# Designing a minibinder for protoporphyrinogen oxidase

The target is protoporphyrinogen oxidase from Bacillales.

Target sequence: MTITVKTLERCNKETEETLAVETPEFLQQKLAYLKEHQEEFLYAASDDFANLKMDAVVLEFDETFKVYTALFGLRLQKKVSAQLKAYLRDNLKGMLGSSSAMFAGDEGIWEINVALDAMKGFSGEETIQQAYELLLGFVTGMLGEIEGQ

Starting binder sequence: MRRRKRSIFRFRRLIRLIRKIIKDHAEIHSDIKYAKFFEDDEVVIIYLVNDGGIVLRYSPKDLLEMLEKQ

Computed backbone of the complex, before any changes:
Amino acid sequence: MTITVKTLERCNKETEETLAVETPEFLQQKLAYLKEHQEEFLYAASDDFANLKMDAVVLEFDETFKVYTALFGLRLQKKVSAQLKAYLRDNLKGMLGSSSAMFAGDEGIWEINVALDAMKGFSGEETIQQAYELLLGFVTGMLGEIEGQ
Amino acid sequence: MRRRKRSIFRFRRLIRLIRKIIKDHAEIHSDIKYAKFFEDDEVVIIYLVNDGGIVLRYSPKDLLEMLEKQ
């Protein structure tokens, strides 16, 4: 699947200010760009995310655990907590900081963080586009298990 | 992009703090393999899995206050 973005922003990690709004051509950049520019993270919005009940996605290289992380909201009810956490447990490698999930009651969404490095099929050689595709495949599987019941 | 952008960036900062807390504890306990957390009524529980779970409890507000003091 080829994702498109409505916005793709390079942001400073410490100030969270937008450094640049990139064109979709930036998706062809290596994911390792984020490891090479550890003062930055990416903020993206896309209809492809919204179709999976996701909001915007932050991609970031975490220098503490040395992993590529994705952070996003997921519009599912609080009651799916056990199923959601079981999916994260069963579909990610066991490593420090592999996943986090908490329900934000004030917004009615799940705040989710996953390490791409813990996903099946991750190589470290992905483009940014391929990293988003890996994430969307992961979330597609999650929704299939939670909502397919 | 508006309110949601601010909240996802706040979540980002929280996750970075939690990871540092986990890393600091992993430096003390030699056989910790992985950790994750989940929220239970605004309590953040950090779970380290090796010889037994370690549960640390923080509220998201307390953690964000720690970030702002630094």
């Amino acid at each position: 699947m080829t994702i498109t973005v409505k916005t793709l922003e390079r942001c400073n990690k410490e100030t969270e200010e937008t450094l640049a709004v990139e064109t979709p051509e930036f998706l062809q950049q290596k994911l390792a760009y984020l490891k090479e520019h550890q003062e930055e993270f990416l903020y993206a919005a896309s209809d492809d995310f919204a179709n999976l009940k996701m909001d915007a996605v932050v991609l970031e290289f975490d220098e503490t655990f040395k992993v590529y992380t994705a952070l996003f909201g997921l519009r599912l009810q609080k009651k799916v907590s056990a199923q959601l956490k079981a999916y994260l447990r069963d579909n990610l490698k066991g490593m420090l900081g592999s996943s986090s999930a908490m329900f934000a009651g004030d917004e009615g969404i799940w705040e989710i963080n996953v390490a791409l490095d813990a996903m099946k099929g991750f190589s470290g050689e992905e483009t940014i586009q391929q990293a988003y595709e890996l994430l969307l495949g992961f979330v597609t599987g999650m929704l299939g298990e939670i909502e397919g019941q | 992009m508006r309110r949601r952008k601010r909240s996802i960036f706040r979540f980002r900062r929280l996750i970075r703090l939690i990871r540092k807390i986990i890393k600091d504890h992993a430096e003390i306990h030699s056989d910790i393999k992985y950790a994750k957390f989940f929220e239970d009524d605004e309590v953040v529980i950090i779970y380290l899995v090796n010889d037994g779970g370690i549960v640390l409890r923080y509220s998201p507000k307390d953690l964000l206050e720690m970030l702002e003091k630094q």

All structures and binding changes here are computed predictions, not experimental observations.

## The first helix and the target's sheet

The first design put leucine in place of Ile8, aspartate in place of Phe37 and leucine in place of Pro60. Ile8 had rested on the target's Val58 and Phe37 on its Ser100, while Pro60 had no steady contact. With these mutations in place, the target was predicted to be engaged better than by the starting binder, and this design became the incumbent. Leu8 reached the target's Ala56, Val58, Leu71 and Phe72, Leu60 met its Met102, and Asp37 made no steady contact. Fuller hydrophobic packing probably helped, though no single mutation can be credited.

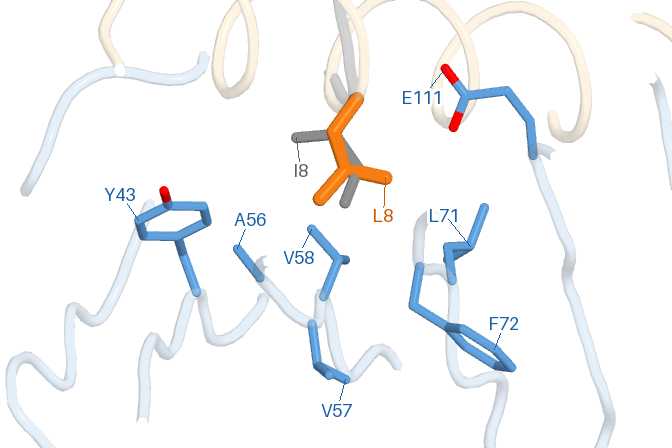
Leucine in place of Ile8 by the target's Ala56, Val58, Leu71 and Phe72, with the old side chain gray, the new one orange and target residues blue. Throughout, dashed lines are the polar contacts of just the one model drawn; the text follows the consensus of the predictions, so the two can differ.

Next came phenylalanine in place of Leu14, serine in place of Arg19 and tyrosine in place of Lys23. Leu14 had touched the target's Met102 and Lys23 its Thr64, while Arg19's bonds included a salt bridge to its Asp62 and hydrogen bonds to Thr69 and Asn113. Introducing these mutations was predicted to weaken binding. Phe14 and Tyr23 kept the old partners, but Ser19 only lay against the target's Thr64 and Phe65. Losing those polar bonds may have contributed, as may the added aromatic bulk.

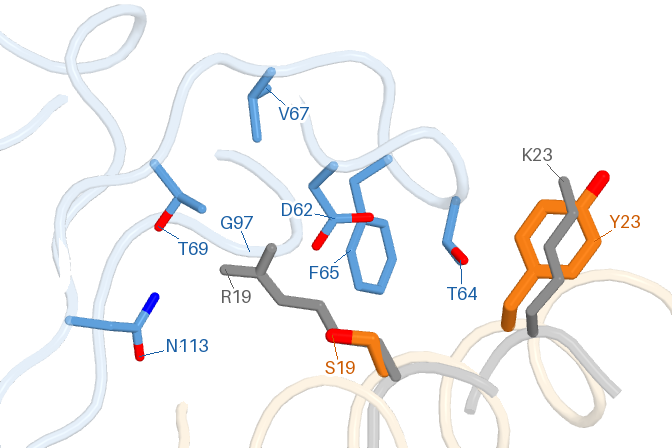
Serine in place of Arg19 and tyrosine in place of Lys23, near the target's Asp62, Thr64 and Phe65.

Valine in place of Ile15 was combined with alanine in place of both Asp31 and Lys36. Only Ile15 had steady contacts, with the target's Leu71 and Asn113. Predicted binding came out stronger than for the incumbent, and all three mutations were carried forward. Val15 kept both partners, Ala36 grazed the target's Ser99 and Ser100, and Ala31 stayed clear. The binder's Lys33 and Tyr34 now met the target's Leu96 and Phe65, respectively, so smaller side chains may have let the first strand settle closer.

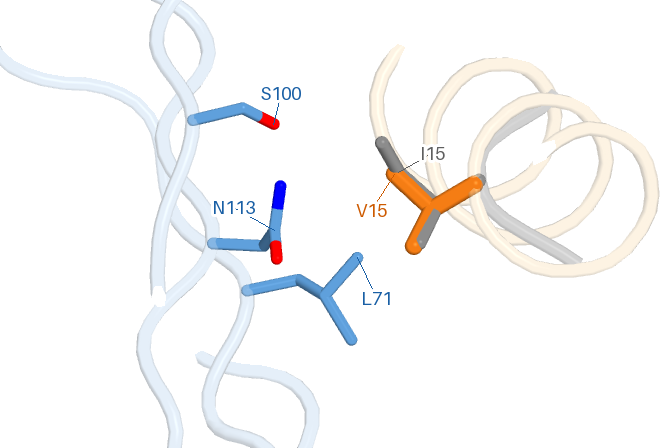
Valine in place of Ile15, with the target's Leu71, Ser100 and Asn113.

Methionine in place of Phe11 changed a ring that had packed against the target's Leu71, Met102, Glu111, Ile112 and Asn113. In the model, this appeared to impair binding. Met11 lost Ile112 and Asn113, suggesting that a slim, flexible chain covered this broad patch less well than a flat ring.

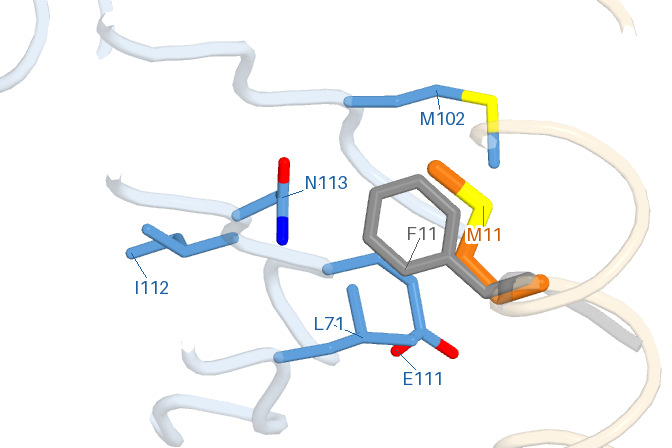
Methionine in place of Phe11, among the target's Leu71, Met102, Glu111, Ile112 and Asn113.

## The binder's first strand and the Phe65 loop

Another design had asparagine in place of Arg19, methionine in place of Lys23 and lysine in place of Tyr34. Arg19 had bonded to the target's Asp62, Thr69 and Asn113, Lys23 had touched its Thr64, and Tyr34 its Phe65. Predicted binding after these mutations was far weaker. Asn19 hydrogen-bonded to Asp62 and Met23 reached both Thr64 and Phe65, but Lys34 found no steady partner. Trading a ring for a charge beside the target's greasy Phe65 was a plausible, though unisolated, cause.

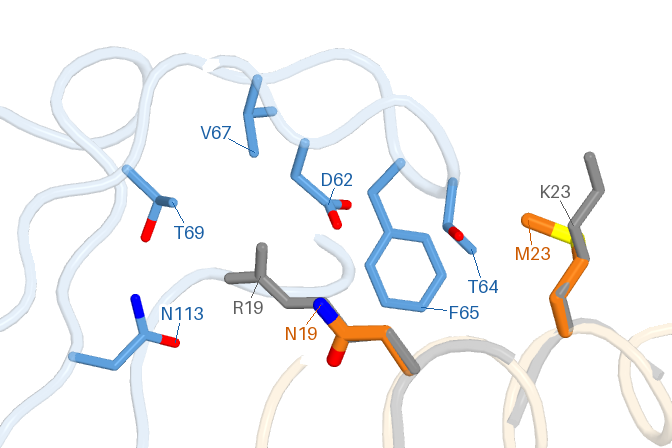
Asparagine in place of Arg19 and methionine in place of Lys23, near the target's Asp62, Thr64 and Phe65.

Threonine in place of Phe38 altered a first-strand residue that had covered the target's Ser100, Ala101 and Met102 and made a backbone hydrogen bond to its Lys85. With threonine in place, the target was predicted to be engaged far less well than by the incumbent. The backbone bond survived, but only Met102 remained as a packing partner, and the binder's neighboring Asp37 lost contacts it had formed with Ser100 and Ala101. The large ring probably helped hold this strand against the target.

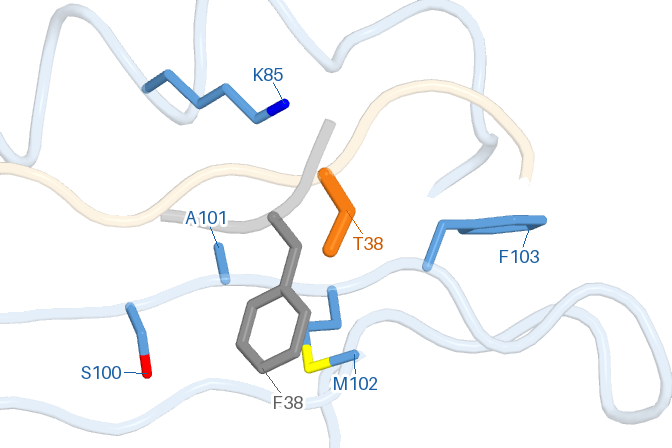
Threonine in place of Phe38, with the target's Lys85, Ser100, Ala101 and Met102.

Asparagine in place of Arg13 came with aspartate in place of Tyr34 and glycine in place of Leu60. Arg13 had formed a salt bridge with the target's Glu16, Tyr34 had touched its Phe65, and Leu60 its Met102. Introducing this set was predicted to weaken binding greatly. Asn13 hydrogen-bonded to Glu16, while Asp34 and Gly60 had no steady contacts. Lost hydrophobic packing likely mattered, and glycine may also have loosened the binder's third helix.

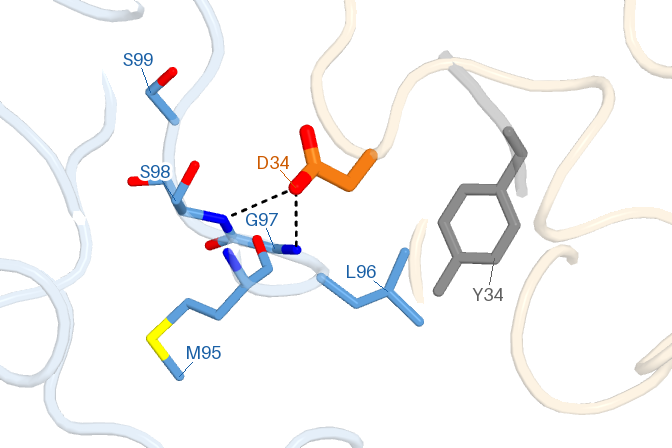
Aspartate in place of Tyr34 near the target's Leu96, Gly97 and Ser98, with the old binder laid onto the new pose.

## Polar and nonpolar contacts along the helix and strand

The next mutations were lysine in place of Arg16, asparagine in place of Arg19 and leucine in place of His29. Arg16 had paired with the target's Glu14 and Glu63, Arg19 had bonded to its Asp62, Thr69 and Asn113, and His29 had no steady partner. Predicted binding came out about equal to the incumbent's, which stayed in place. Lys16 formed salt bridges with the target's Glu60 and Asp62, Asn19 hydrogen-bonded to Asp62, and Leu29 stayed clear. Arg19 was thus replaceable here, perhaps because Lys16 compensated, which cast more suspicion on Lys34 in the earlier Asn19 design.

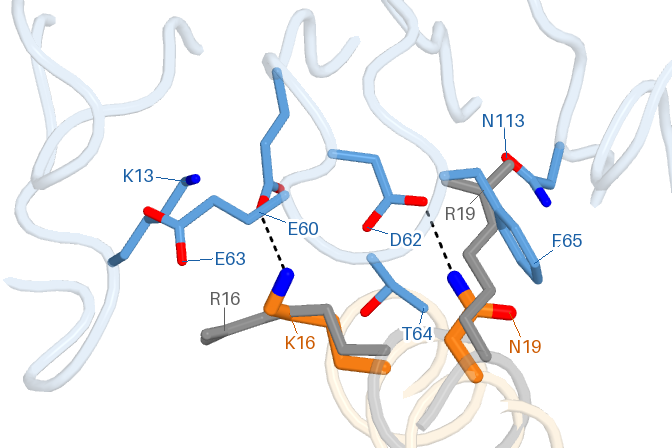
Lysine in place of Arg16 and asparagine in place of Arg19, near the target's Glu60, Asp62 and Glu63.

Leucine in place of both Arg4 and Lys20 accompanied tryptophan in place of Phe11. Arg4 had formed salt bridges with the target's Asp55, Glu107 and Glu111, Phe11 had covered its patch around Leu71, and Lys20 had only brushed its Thr64. In the model, the combination appeared to impair binding. Trp11 kept the phenylalanine's partners and added a hydrogen bond to the target's Ile112 backbone, Leu20 still brushed Thr64, and Leu4 lost contact. Leaving that acidic cluster unpaired was a likely cost, so tryptophan's own effect remained unknown.

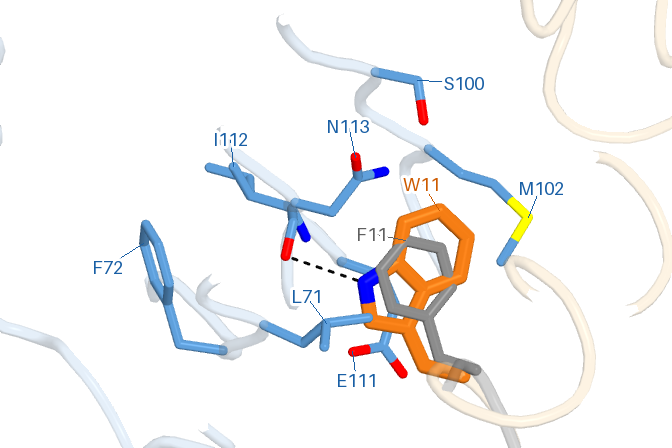
Tryptophan in place of Phe11, among the target's Leu71, Met102, Ile112 and Asn113.

A further design used methionine in place of both Leu14 and Phe38, and histidine in place of Ala35. Leu14 had grazed the target's Met102, Ala35 had grazed its Leu96 and Gly97, and Phe38 had covered its Ser100 to Met102. Predicted binding after these mutations was weaker. Met14 packed on Met102 and His35 made no steady contact, while Met38 lost the target's Ala101 and the backbone bond to Lys85. This again suggested a preference for the ring at position 38.

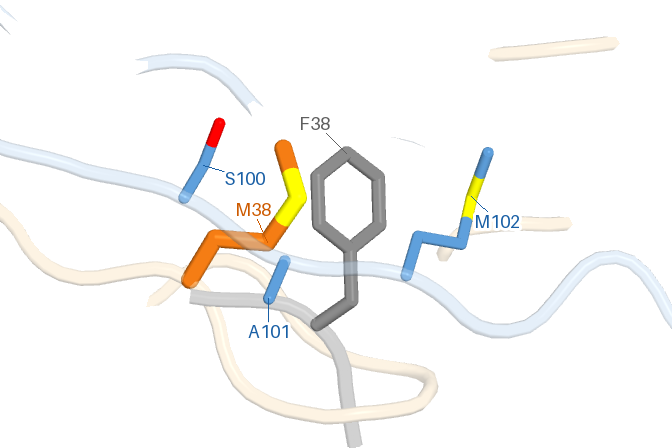
Methionine in place of Phe38, with the target's Ser100, Ala101 and Met102.

Tryptophan in place of Tyr34 enlarged a ring that had leaned on the target's Phe65. With it in place, the target was predicted to be engaged as well as by the incumbent, and tyrosine stayed. Trp34 made the same contact, so either aromatic seemed sufficient.

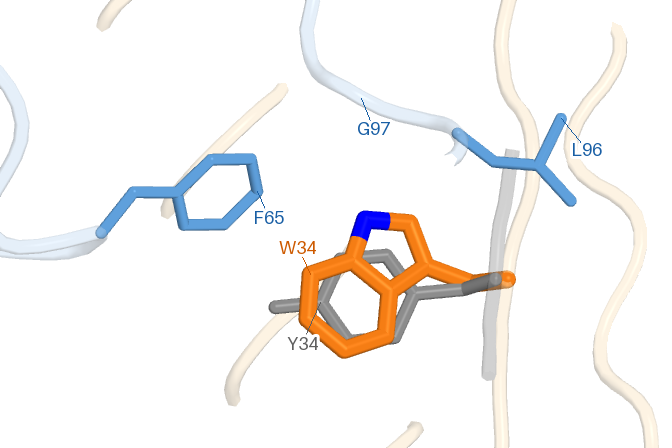
Tryptophan in place of Tyr34, with the target's Phe65, Leu96 and Gly97.

Alanine in place of Val15 shortened a side chain that had packed on the target's Leu71 and Asn113. Introducing it was predicted to weaken binding. Ala15 could only skim those residues, probably leaving a gap that valine or isoleucine had filled.

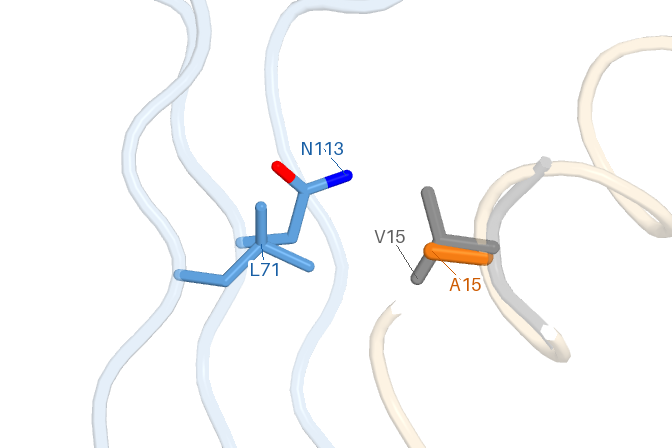
Alanine in place of Val15, facing the target's Leu71 and Asn113.

## The Thr64 edge and the surrounding scaffold

Methionine in place of Lys23, whose contact had been the target's Thr64, was then tried alone. Predicted binding came out stronger, making this design the incumbent. Met23 kept Thr64 and added the target's Phe65, likely because an uncharged, flexible chain could lie comfortably against that ring. The earlier design containing Met23 had therefore probably suffered from its other mutations.

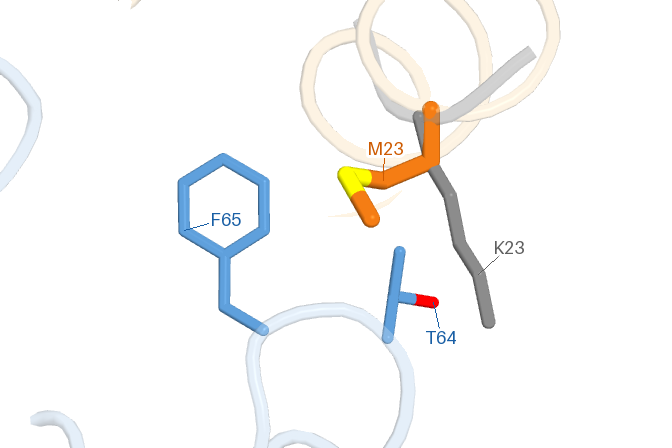
Methionine in place of Lys23, beside the target's Thr64 and Phe65.

Glutamate in place of Lys20 was joined by isoleucine in place of Ala26 and tyrosine in place of Arg57. Lys20 had brushed the target's Thr64, and the others had no steady contacts. In the model, these mutations appeared to impair binding severely. The new residues touched no more than the old, and although the binder's Asp37 lost its packing on the target's Lys85, the contacts did not explain so large a drop.

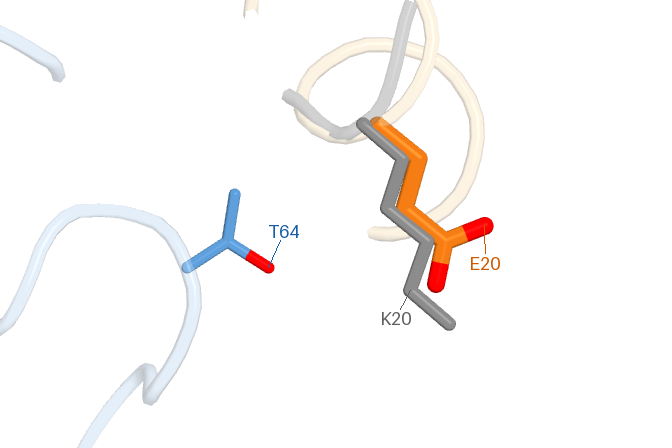
Glutamate in place of Lys20, near the target's Thr64.

Glutamate in place of Lys20 was also combined with tyrosine in place of both Glu42 and Val43, second-strand residues without steady target contacts. Predicted binding after these mutations was weaker. Glu20 skimmed the target's Thr64, the binder's Tyr43 grazed the target's Ser100, and Tyr42 stayed clear. These faint contacts offered no clear explanation.

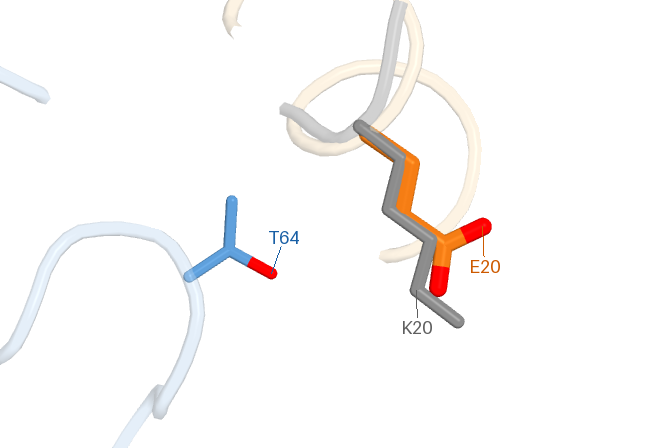
Glutamate in place of Lys20, with the target's Thr64.

Another design combined lysine in place of Arg16, glutamate in place of Lys20 and isoleucine in place of Ala26. Of the old residues, Arg16 was the one firmly engaged, pairing with the target's Glu63 while lying near its like-charged Lys13. With these in place, the target was predicted to be engaged less well than by the incumbent. Lys16 preserved the salt bridge and the other positions gained nothing, leaving the charge reversal at position 20 as one suspect.

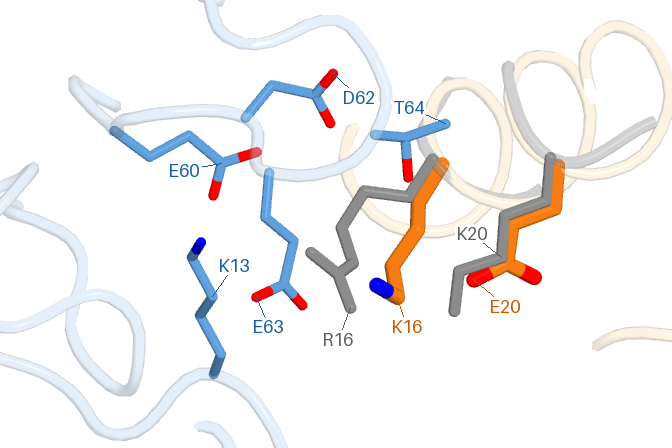
Lysine in place of Arg16 and glutamate in place of Lys20, near the target's Lys13, Glu63 and Thr64.

Valine in place of Lys33 came with threonine in place of Val55 and leucine in place of Tyr58. Lys33 had rested on the target's Leu96, while the other two, in the third strand, had no steady contacts. Introducing them was predicted to leave binding about the same, and they were not kept. None of the new residues held contact with the target, and the binder's Tyr34 slipped off the target's Phe65. Those particular contacts therefore seemed dispensable in this setting.

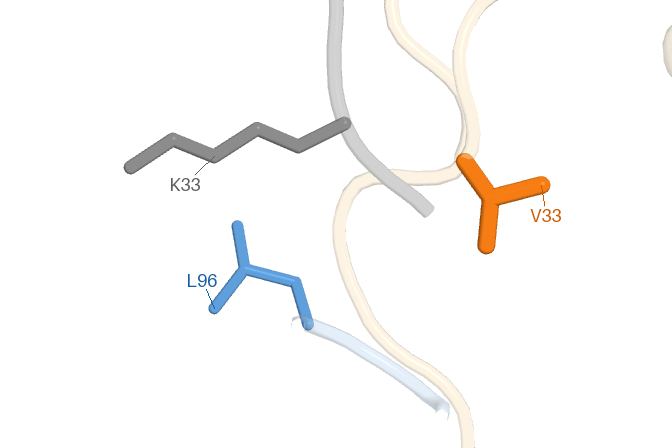
Valine in place of Lys33, near the target's Leu96.

Glutamate in place of both Lys20 and Gly52 was paired with lysine in place of Leu64. Among the old residues, only Lys20 had even brushed the target, at Thr64. Predicted binding came out far weaker than for the incumbent. The new side chains added no contacts, so the size of the loss may have reflected disruption of the binder's own fold.

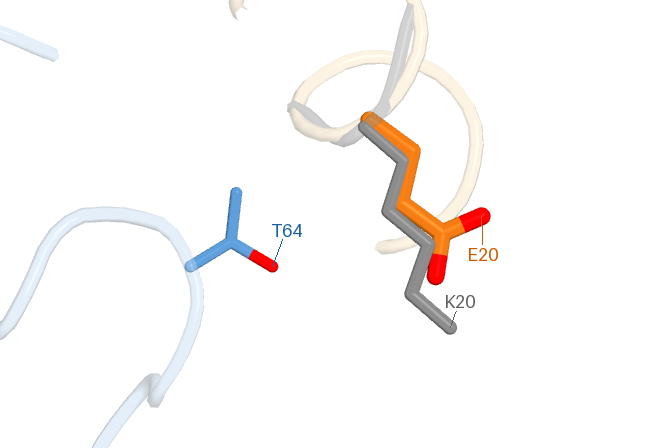
Glutamate in place of Lys20, beside the target's Thr64.

Glutamate in place of Lys20, the light contact with the target's Thr64, was also modeled on its own. It appeared to impair predicted binding. Glu20 still skimmed Thr64, but the binder's Arg16 lost its salt bridge to the target's Glu63. A negative charge near the target's acidic Asp62 and Glu63 was probably unfavorable and may have diverted Arg16. This could account for part of the loss in every design carrying Glu20.

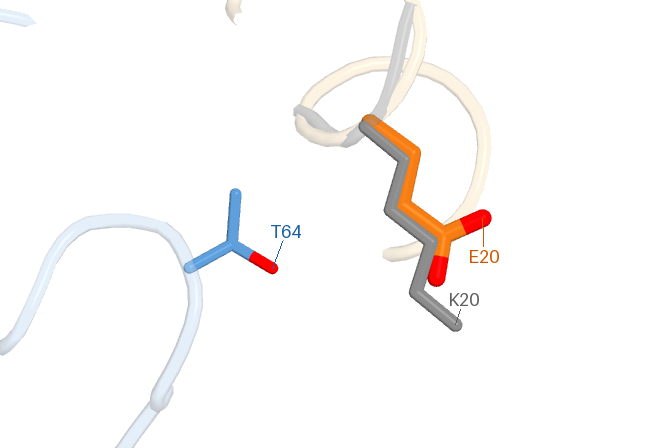
Glutamate in place of Lys20, shown with the target's Thr64.

## The whole interface

The best design was the incumbent that gained Met23, and it also carried Leu8, Val15, Ala31, Ala36, Asp37 and Leu60. It was predicted to bind far better than the starting binder, with a confidently modeled interface.

Final binder sequence: MRRRKRSLFRFRRLVRLIRKIIMDHAEIHSAIKYAADFEDDEVVIIYLVNDGGIVLRYSLKDLLEMLEKQ

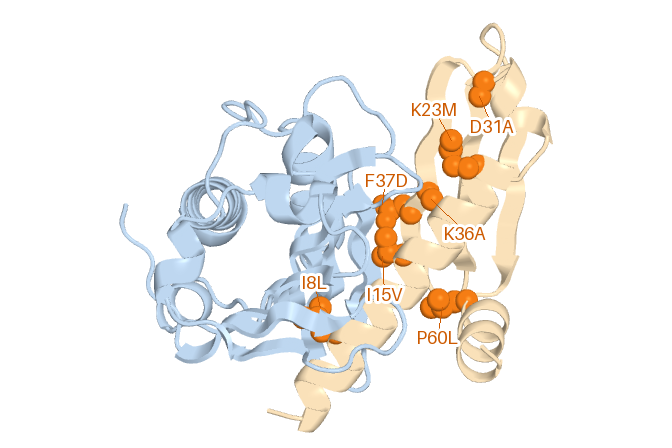
The final complex, with the target pale blue, the binder pale orange and side chains that differ from the start as orange spheres.

The predictions favor a helix with a hydrophobic face laid on the target's sheet. On the binder, that means leucine at position 8, a ring at 11 and a side chain larger than alanine at 15, all meeting the target's Leu71. They also favor phenylalanine at 38 over the target's Ser100 to Met102, and methionine at 23 against its Phe65. Tyrosine or tryptophan suits position 34, and Leu60 against the target's Met102 appears useful, though it was never changed alone.

Around this core, the modeled interface pairs the binder's Arg4, Arg12, Arg13, Arg16 and Arg19 with acidic target residues, although Lys16 with Asn19 was tolerated. The predictions argue against trimming positions 11, 15 or 38, against glutamate at 20 and, more tentatively, against a charge at 34 or the loss of Arg4.